# Side-chain changes in a minibinder against a DUF1667 protein

The target was a DUF1667 domain-containing protein from Bacillota.

Target sequence: METKEMICIVCPVGCHMQISEDKESETGYRVTGATCNRGPIYGVKELSNPTRLLTSTVKIHGGILPRIPVRTDTEIPKNKIFEVMEVINSIELNAPIKMGQILADNVLGLGVNIISSKSVSA

Starting binder sequence: WHFDKDWIILRAKRKKDENGNPMGVILLRHKKTGYRMVVVPRDPKGNGEYEPEYHMYKPIEYIDEDYFFN

Structure prediction before any mutation:
């Protein structure tokens, strides 16, 4: 594969990394630009098995705010983010809502729930 | 995370967190759907173990960019 560019976001430094295949290395990849070993581990995972902890917002009625933050309770495959967004976009809520409340159960059969990130009283 | 052809980078900044540590923040737009995404390192456990958060917004949804970039 050609060299890919990434930004490491598991570390506050935010290293700009380059990742390419290297059959002679232990992982099969060569990573440059990282200042610590967490960057290469993150970079290899991002290329081989990318997942996302997805956050967004939904409309809510009867509360102080017109929208509240929601998230997946675990990581989802990167290639499912738009399908999960379709589920999230179908959600409209009525206050009250409690932090951690499940708003959609087992989305797309992934074993993942959409939960509220915020409590809102009526 | 990595750049790919399906997304356009609208804004990218290294900024400092509350303790002065550098952070990467990236705002992207998906070419095909118009969704926008903010990728930001967060410490959800409060223990210094940062992980990426992927904030997705509808094409018409307002994004408070100053919140993320300042």

All structures and outcomes described here were computed rather than measured.

## Binder strand 4 and the N-terminal loop

The binder was first modified through M56F, and its predicted affinity fell. In strand 4, M56 had packed against target L54, F82 and M85. Phenylalanine kept the backbone hydrogen bonds to target T55 and S56 but traded F82 for I81, while binder Y54 lost its backbone bond to target L53. A rigid ring may have suited this hydrophobic site less well than flexible methionine. The starting design remained the parent.

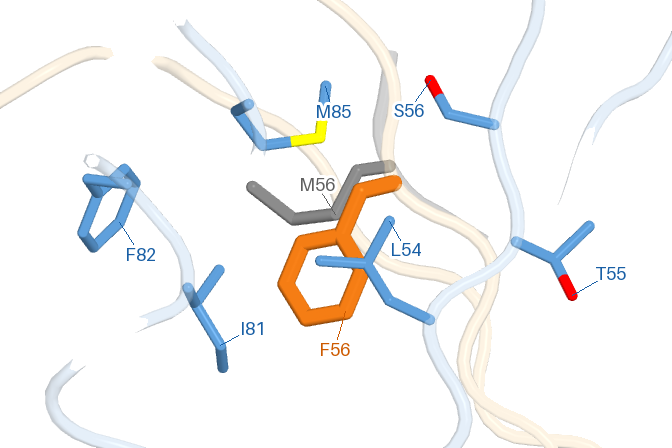
M56F beside target L54, T55, S56, I81, F82 and M85, with the old side chain gray, the new one orange and target residues blue. In every panel, a dashed line is a polar contact in that particular model; a bond that most other predictions lack is treated as absent in the text.

The modelled interaction of the F3L/M56F variant lost strength against the parent. F56 repeated its exchange of contacts, and in the N-terminal loop, leucine failed to keep the hold F3 had on target I7. Because M56F was unfavorable alone, the cost of F3L remained uncertain. Neither was kept.

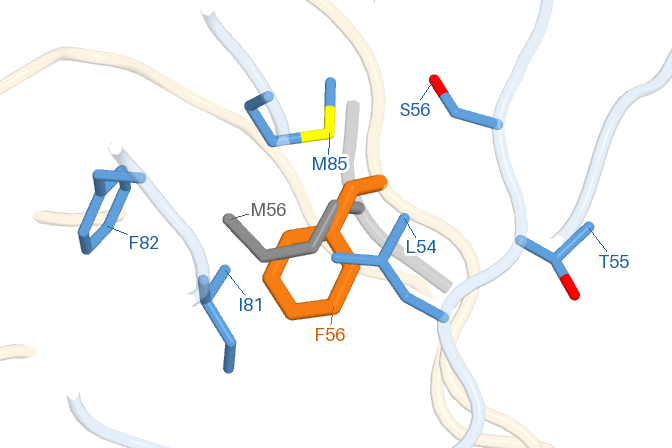
M56F with target L54, T55, S56, I81, F82 and M85.

Under E51K and K58E, predicted binding was severely impaired. Binder E51 had lain near target E75, and binder K58 near target R67, so reversing these like charges might have seemed helpful. Yet the variant could not be placed reliably on the target, which left the cause unresolved. K58 had also packed against target N89, so its charge was only part of its role. Both changes were dropped.

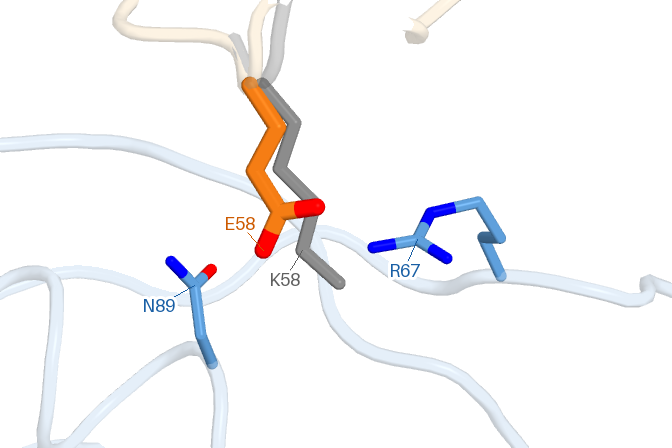
K58E near target R67 and N89, with the variant superimposed on the earlier design's pose.

## Binder strands 2 and 4 and the loops

For G24R with E51Y, computed binding was essentially flat. Where glycine had made no lasting contact from strand 2, arginine lay against target I7 and hydrogen-bonded to target H16. Tyrosine removed the like-charge pairing with target E75 but found no partner, and binder P22 lost target V13. Gains and losses may have cancelled, and the parent was retained.

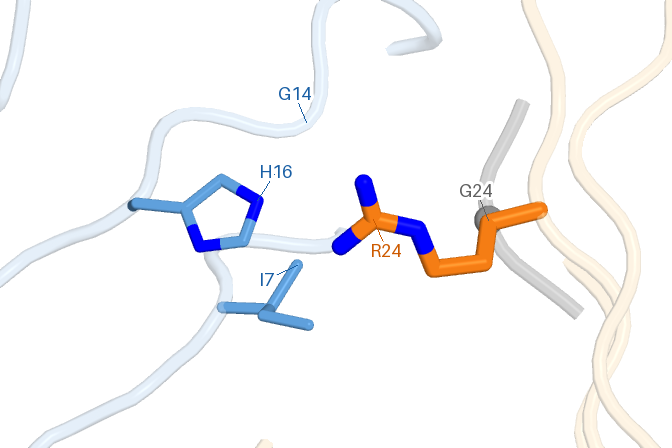
G24R with target I7, G14 and H16.

Carrying Y54F and P59K, the design was predicted to bind more strongly than the parent. F54 kept the packing on target R52 and the backbone bond to T55, gave up the bond to L53, and added target I9. Removing the hydroxyl plausibly suited this nonpolar neighbor. Loop position 59 made no stable contact before or after, but binder Y62 now met target R67 and the like-charge pairings of binder E51 and K58 disappeared. Either change could have contributed, and both entered the parent.

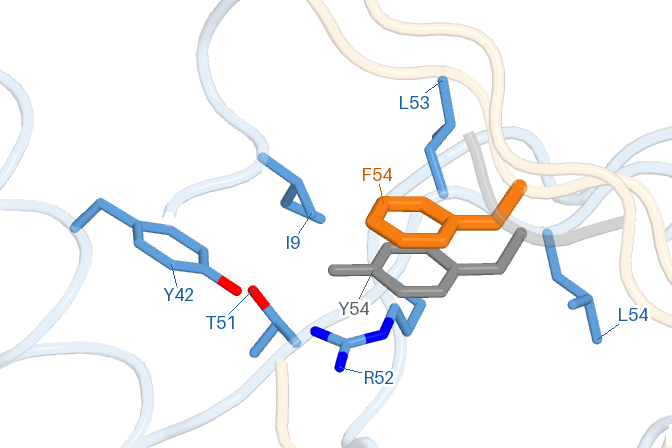
Y54F among target I9, Y42, T51, R52, L53 and L54.

With M23E and E49K, predicted affinity fell. Binder M23 had only grazed target P12, and binder E49 target R38, and neither replacement held a contact. Lysine near an arginine may have been unfavorable. Binder W1 also lost its backbone hydrogen bonds to target I7 and Y42, far along the chain from both changes. The pair was discarded.

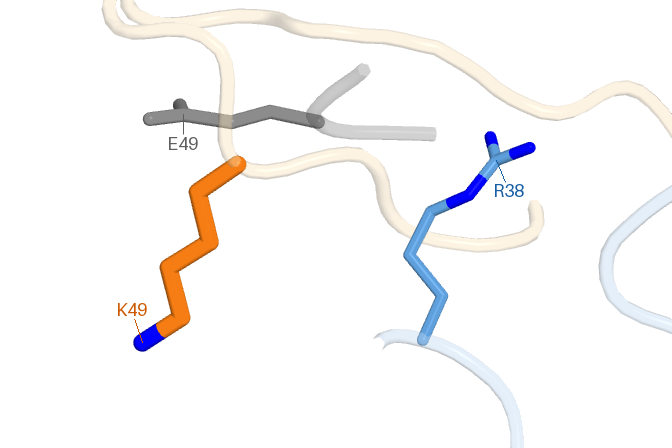
E49K near target R38.

## Binder aromatic residues and outlying loops

The Y35E/F54Y variant lost much of the parent's predicted strength, and no dependable binding geometry emerged. In strand 3, Y35 had rested on target F82 and M85 and hydrogen-bonded to N89, whereas glutamate offered a charge and no ring to this largely hydrophobic helix face. Since the starting design had accommodated Y54, Y35E was the likelier cause, although it was not tested alone. Neither change was retained.

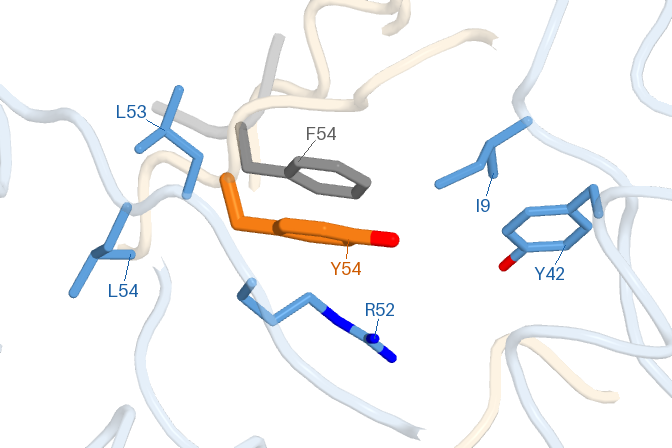
F54Y with target I9, Y42, R52, L53 and L54.

Modelled binding was impaired under H30Y, so histidine stayed. Both rings packed against target F82 from strand 2, and binder W1 lost its backbone bond to target I7. The larger ring may have shifted the binder, but the local contacts did not explain the result.

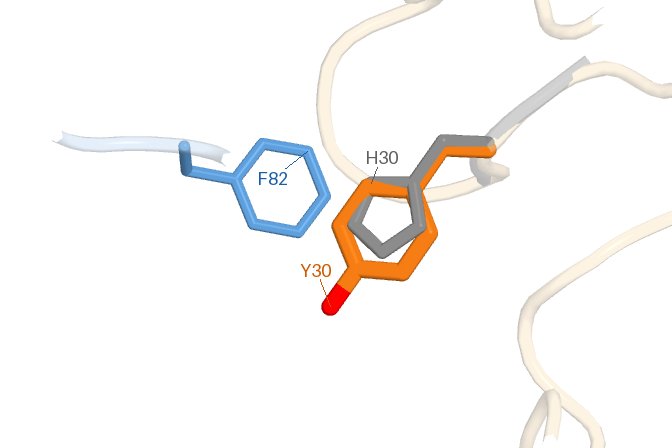
H30Y beside target F82, with the old binder superimposed on the new pose.

For K5S with K45E, the prediction was flat. Neither loop position engaged the target in either form, consistent with tolerance at these sites. Binder R14 gained hydrogen bonds to the backbone of target P12 and V13 without an overall benefit, and the parent stood.

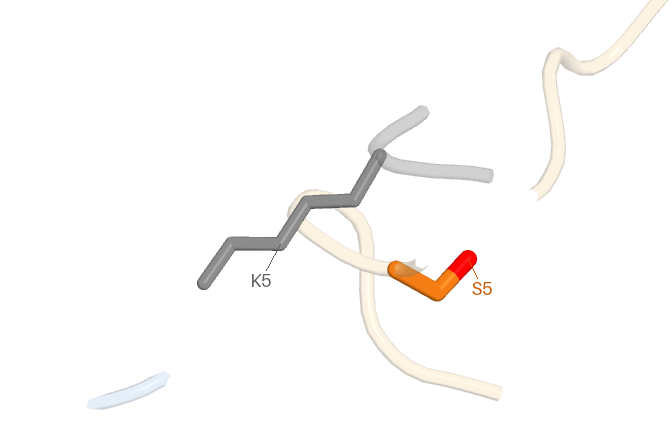
K5S, with no target residue close enough to be drawn.

Carrying W7Q, the design was expected to bind far more weakly than the parent. The tryptophan in strand 1 had packed against target F82, and the smaller, polar glutamine made no persistent contact. Binder K58 also lost target N89, and new contacts to target P12, R38 and L53 did not compensate. This single change suggested that covering F82 with a broad ring mattered greatly. W7 was kept.

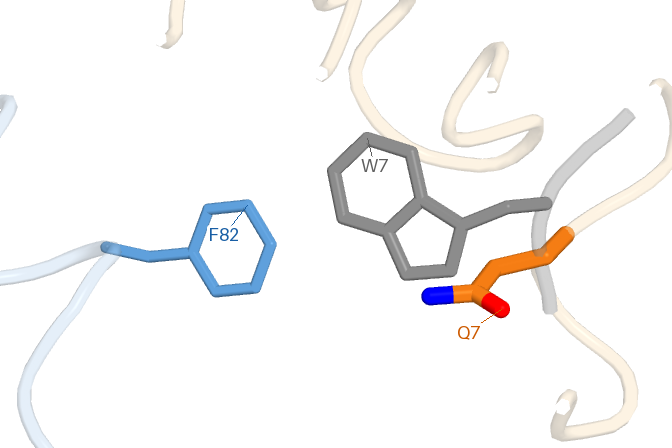
W7Q beside target F82.

## Binder strands 3 and 4

When the binder was modified through M37Q and Y57F, its computed affinity fell. Glutamine gave up the marginal contact of M37 with target I81, while position 57 packed on target S56 with or without its hydroxyl. Binder W1 lost its bonds to target I7 and Y42. A polar group near I81 may have been unwelcome, but the two effects could not be separated, and neither change was adopted.

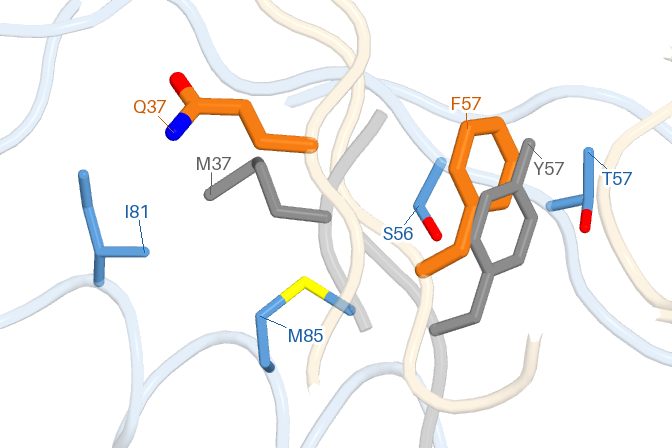
Y57F and M37Q with target S56, T57, I81 and M85.

The predicted interaction of the M56T/K58Q variant was weaker than the parent's. M56 had reached target L54, I81, F82 and M85, whereas the short threonine kept only M85 and its backbone bonds. Q58 added a hydrogen bond to target N89, but binder W1 and F3 both lost contact with target I7. Together with M56F, this suggested that position 56 needed both length and flexibility. The parent was unchanged.

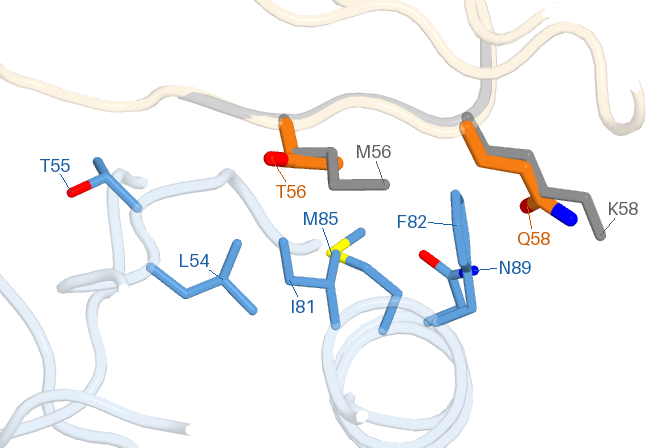
M56T and K58Q with target L54, T55, I81, F82, M85 and N89.

## Around the target's N-terminal segment

Under G24R alone, predicted binding improved. Glycine had merely brushed target P12, whereas arginine packed against it, and binder R14 gained hydrogen bonds to the backbone of target P12 and V13. The long side chain probably helped seat this target loop. In the earlier, neutral variant, R24 had met target I7 and H16 instead, so its value apparently depended on the accompanying E51Y or on the parent. G24R was carried forward.

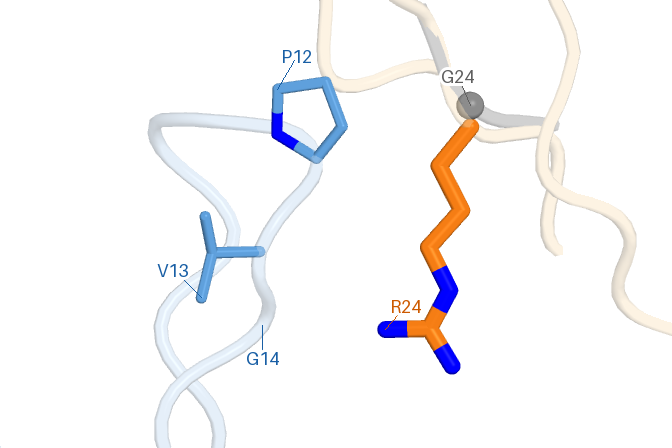
G24R beside target P12, V13 and G14.

For H2K with H55Y, computed binding was down. Lysine lost the packing of H2 against target M6, and neighboring W1 lost target I9. Position 55 in strand 4 still rested on target T55. The visible losses pointed to a loosened binder N-terminus, though H55Y could not be cleared, and both changes were dropped.

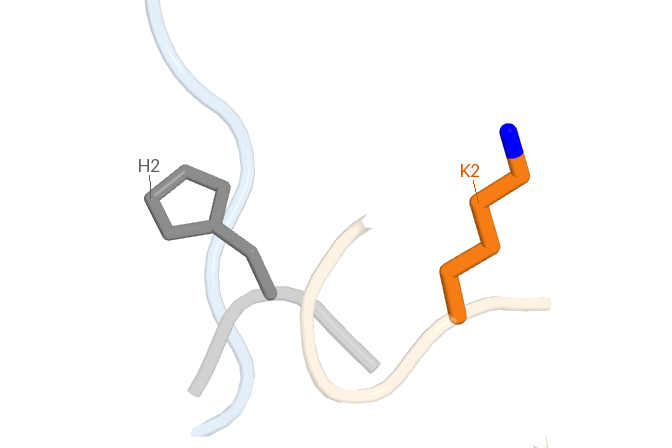
H2K, with the old binder superimposed on the new pose and no target residue close enough to be drawn.

Carrying R14E and P41D, the design was predicted to be a weaker binder than the parent. In strand 1, glutamate touched target P12 but could not donate the hydrogen bonds arginine had made to the target backbone. In strand 3, P41 had packed on target I9 and C11, whereas aspartate scarcely reached I9. Binder Y50 and F54 also lost packing in this region, although R24 and I26 gained some. Acidic groups appeared poorly matched to nonpolar side chains and backbone carbonyls, and neither was kept.

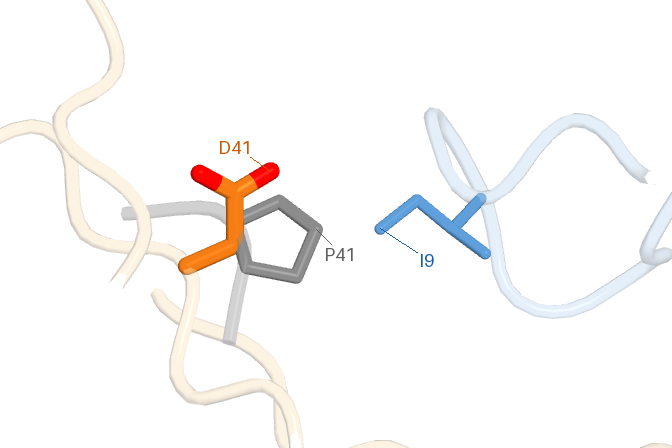
P41D near target I9, with the old binder superimposed on the new pose.

With K5S and R36Y, predicted affinity rose. Neither position held a target contact before or after. Elsewhere, binder F3 gained target E5, P41 moved from target I9 to P12, and Y50 lost target V10. K5S had been neutral alongside K45E, hinting at an indirect effect of R36Y in strand 3, but the contacts gave no clear explanation. Both changes joined the parent.

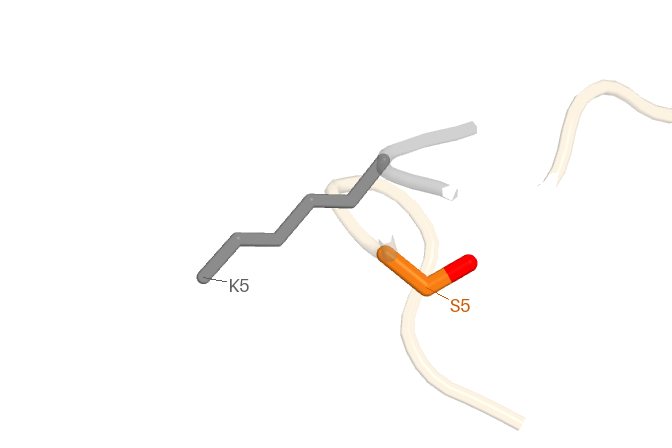
K5S, with no target residue within drawing range.

The modelled interaction of the V39F/E51V variant lost strength against the parent. Phenylalanine in strand 3 packed on target I9 as valine had, while V51 lost a faint contact with target V10. Binder W1 lost target I9, F3 its backbone bond to target E5, and P22 its packing on target P12. The added bulk may have crowded the residues sharing I9. Both changes were rejected.

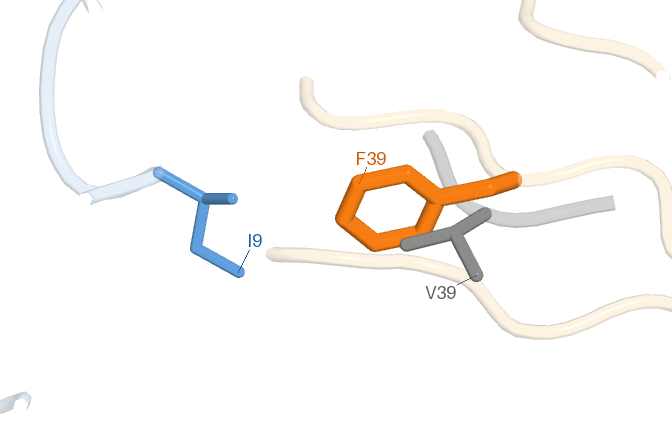
V39F beside target I9.

Predicted binding was severely impaired under F54M. Methionine kept target R52 and the backbone bond to T55 but exchanged I9 for I81. Binder W1 gained target R52, K78 and I81, while W1 and F3 lost their backbone bonds to target I7 and E5. The ring at position 54 thus seemed to support the seating of the binder's N-terminus, which hydrophobicity alone did not secure. F54 stayed.

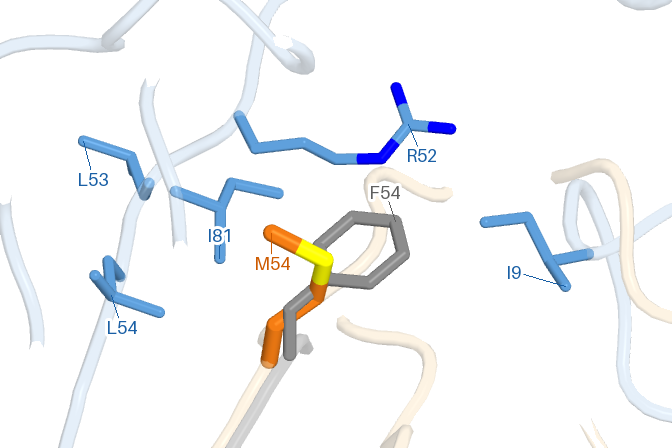
F54M among target I9, R52, L53, L54 and I81.

For F3M with P41M, computed binding was up. M3 preserved the backbone bond to target E5 and the packing on E5, M6, I7 and H16. M41 kept target C11 and P12 and added I9, although binder V39 lost I9 and P22 lost P12. The longer reach of M41 across this nonpolar loop offered a plausible explanation, but neither change was isolated. Both were kept.

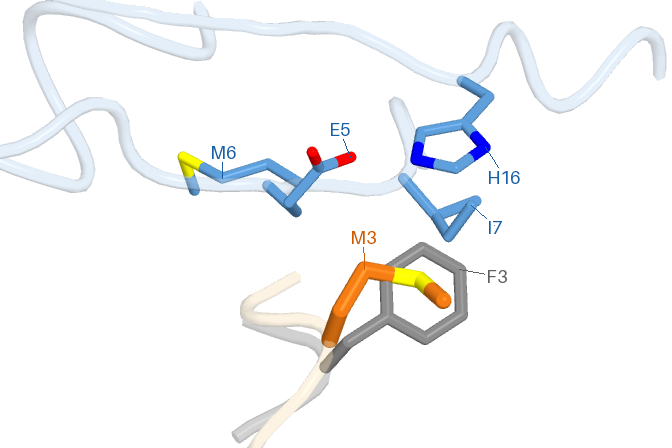
F3M with target E5, M6, I7 and H16.

## The complete interface

The best design overall carried F3M, K5S, G24R, R36Y, P41M, Y54F and P59K. Its interface was modelled with confidence, and its predicted binding was far stronger than that of the starting design.

Final binder sequence: WHMDSDWIILRAKRKKDENGNPMRVILLRHKKTGYYMVVVMRDPKGNGEYEPEFHMYKKIEYIDEDYFFN

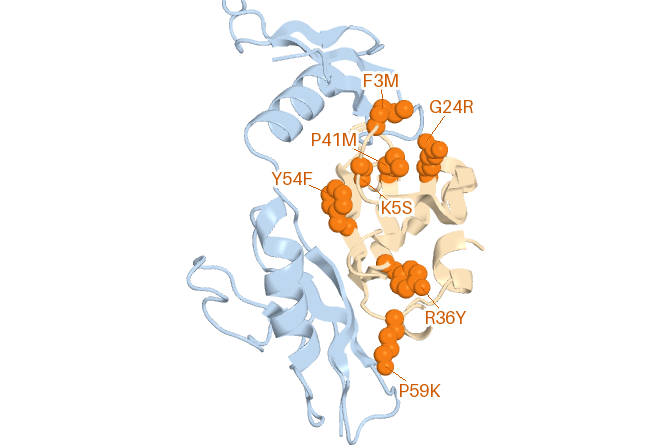
The final complex, with the target pale blue, the binder pale orange and side chains that differ from the start shown as orange spheres.

The predictions favored nonpolar coverage of two target surfaces, anchored by backbone hydrogen bonds. Around target L54, I81, F82 and M85, they favored tryptophan at binder position 7, histidine at 30, tyrosine at 35 and flexible methionine at 56, with strand 4 bonded to target T55 and S56. Along target I9 to P12, they favored phenylalanine at binder position 54 and arginine at 24, and the best design also had methionine at 41 and arginine at 14 as a hydrogen-bond donor. Binder W1, H2 and M3 held target E5 to I9, and many variants predicted to be weaker had lost part of that attachment.

The predictions argued against removing the rings at binder positions 7 and 54 or enlarging those of M56 and H30 into phenylalanine and tyrosine. On the less certain evidence of paired changes, they also disfavored acids at 14, 35 and 41, a short side chain at 56, extra bulk at 39, and reversing the charges at 51 and 58 together.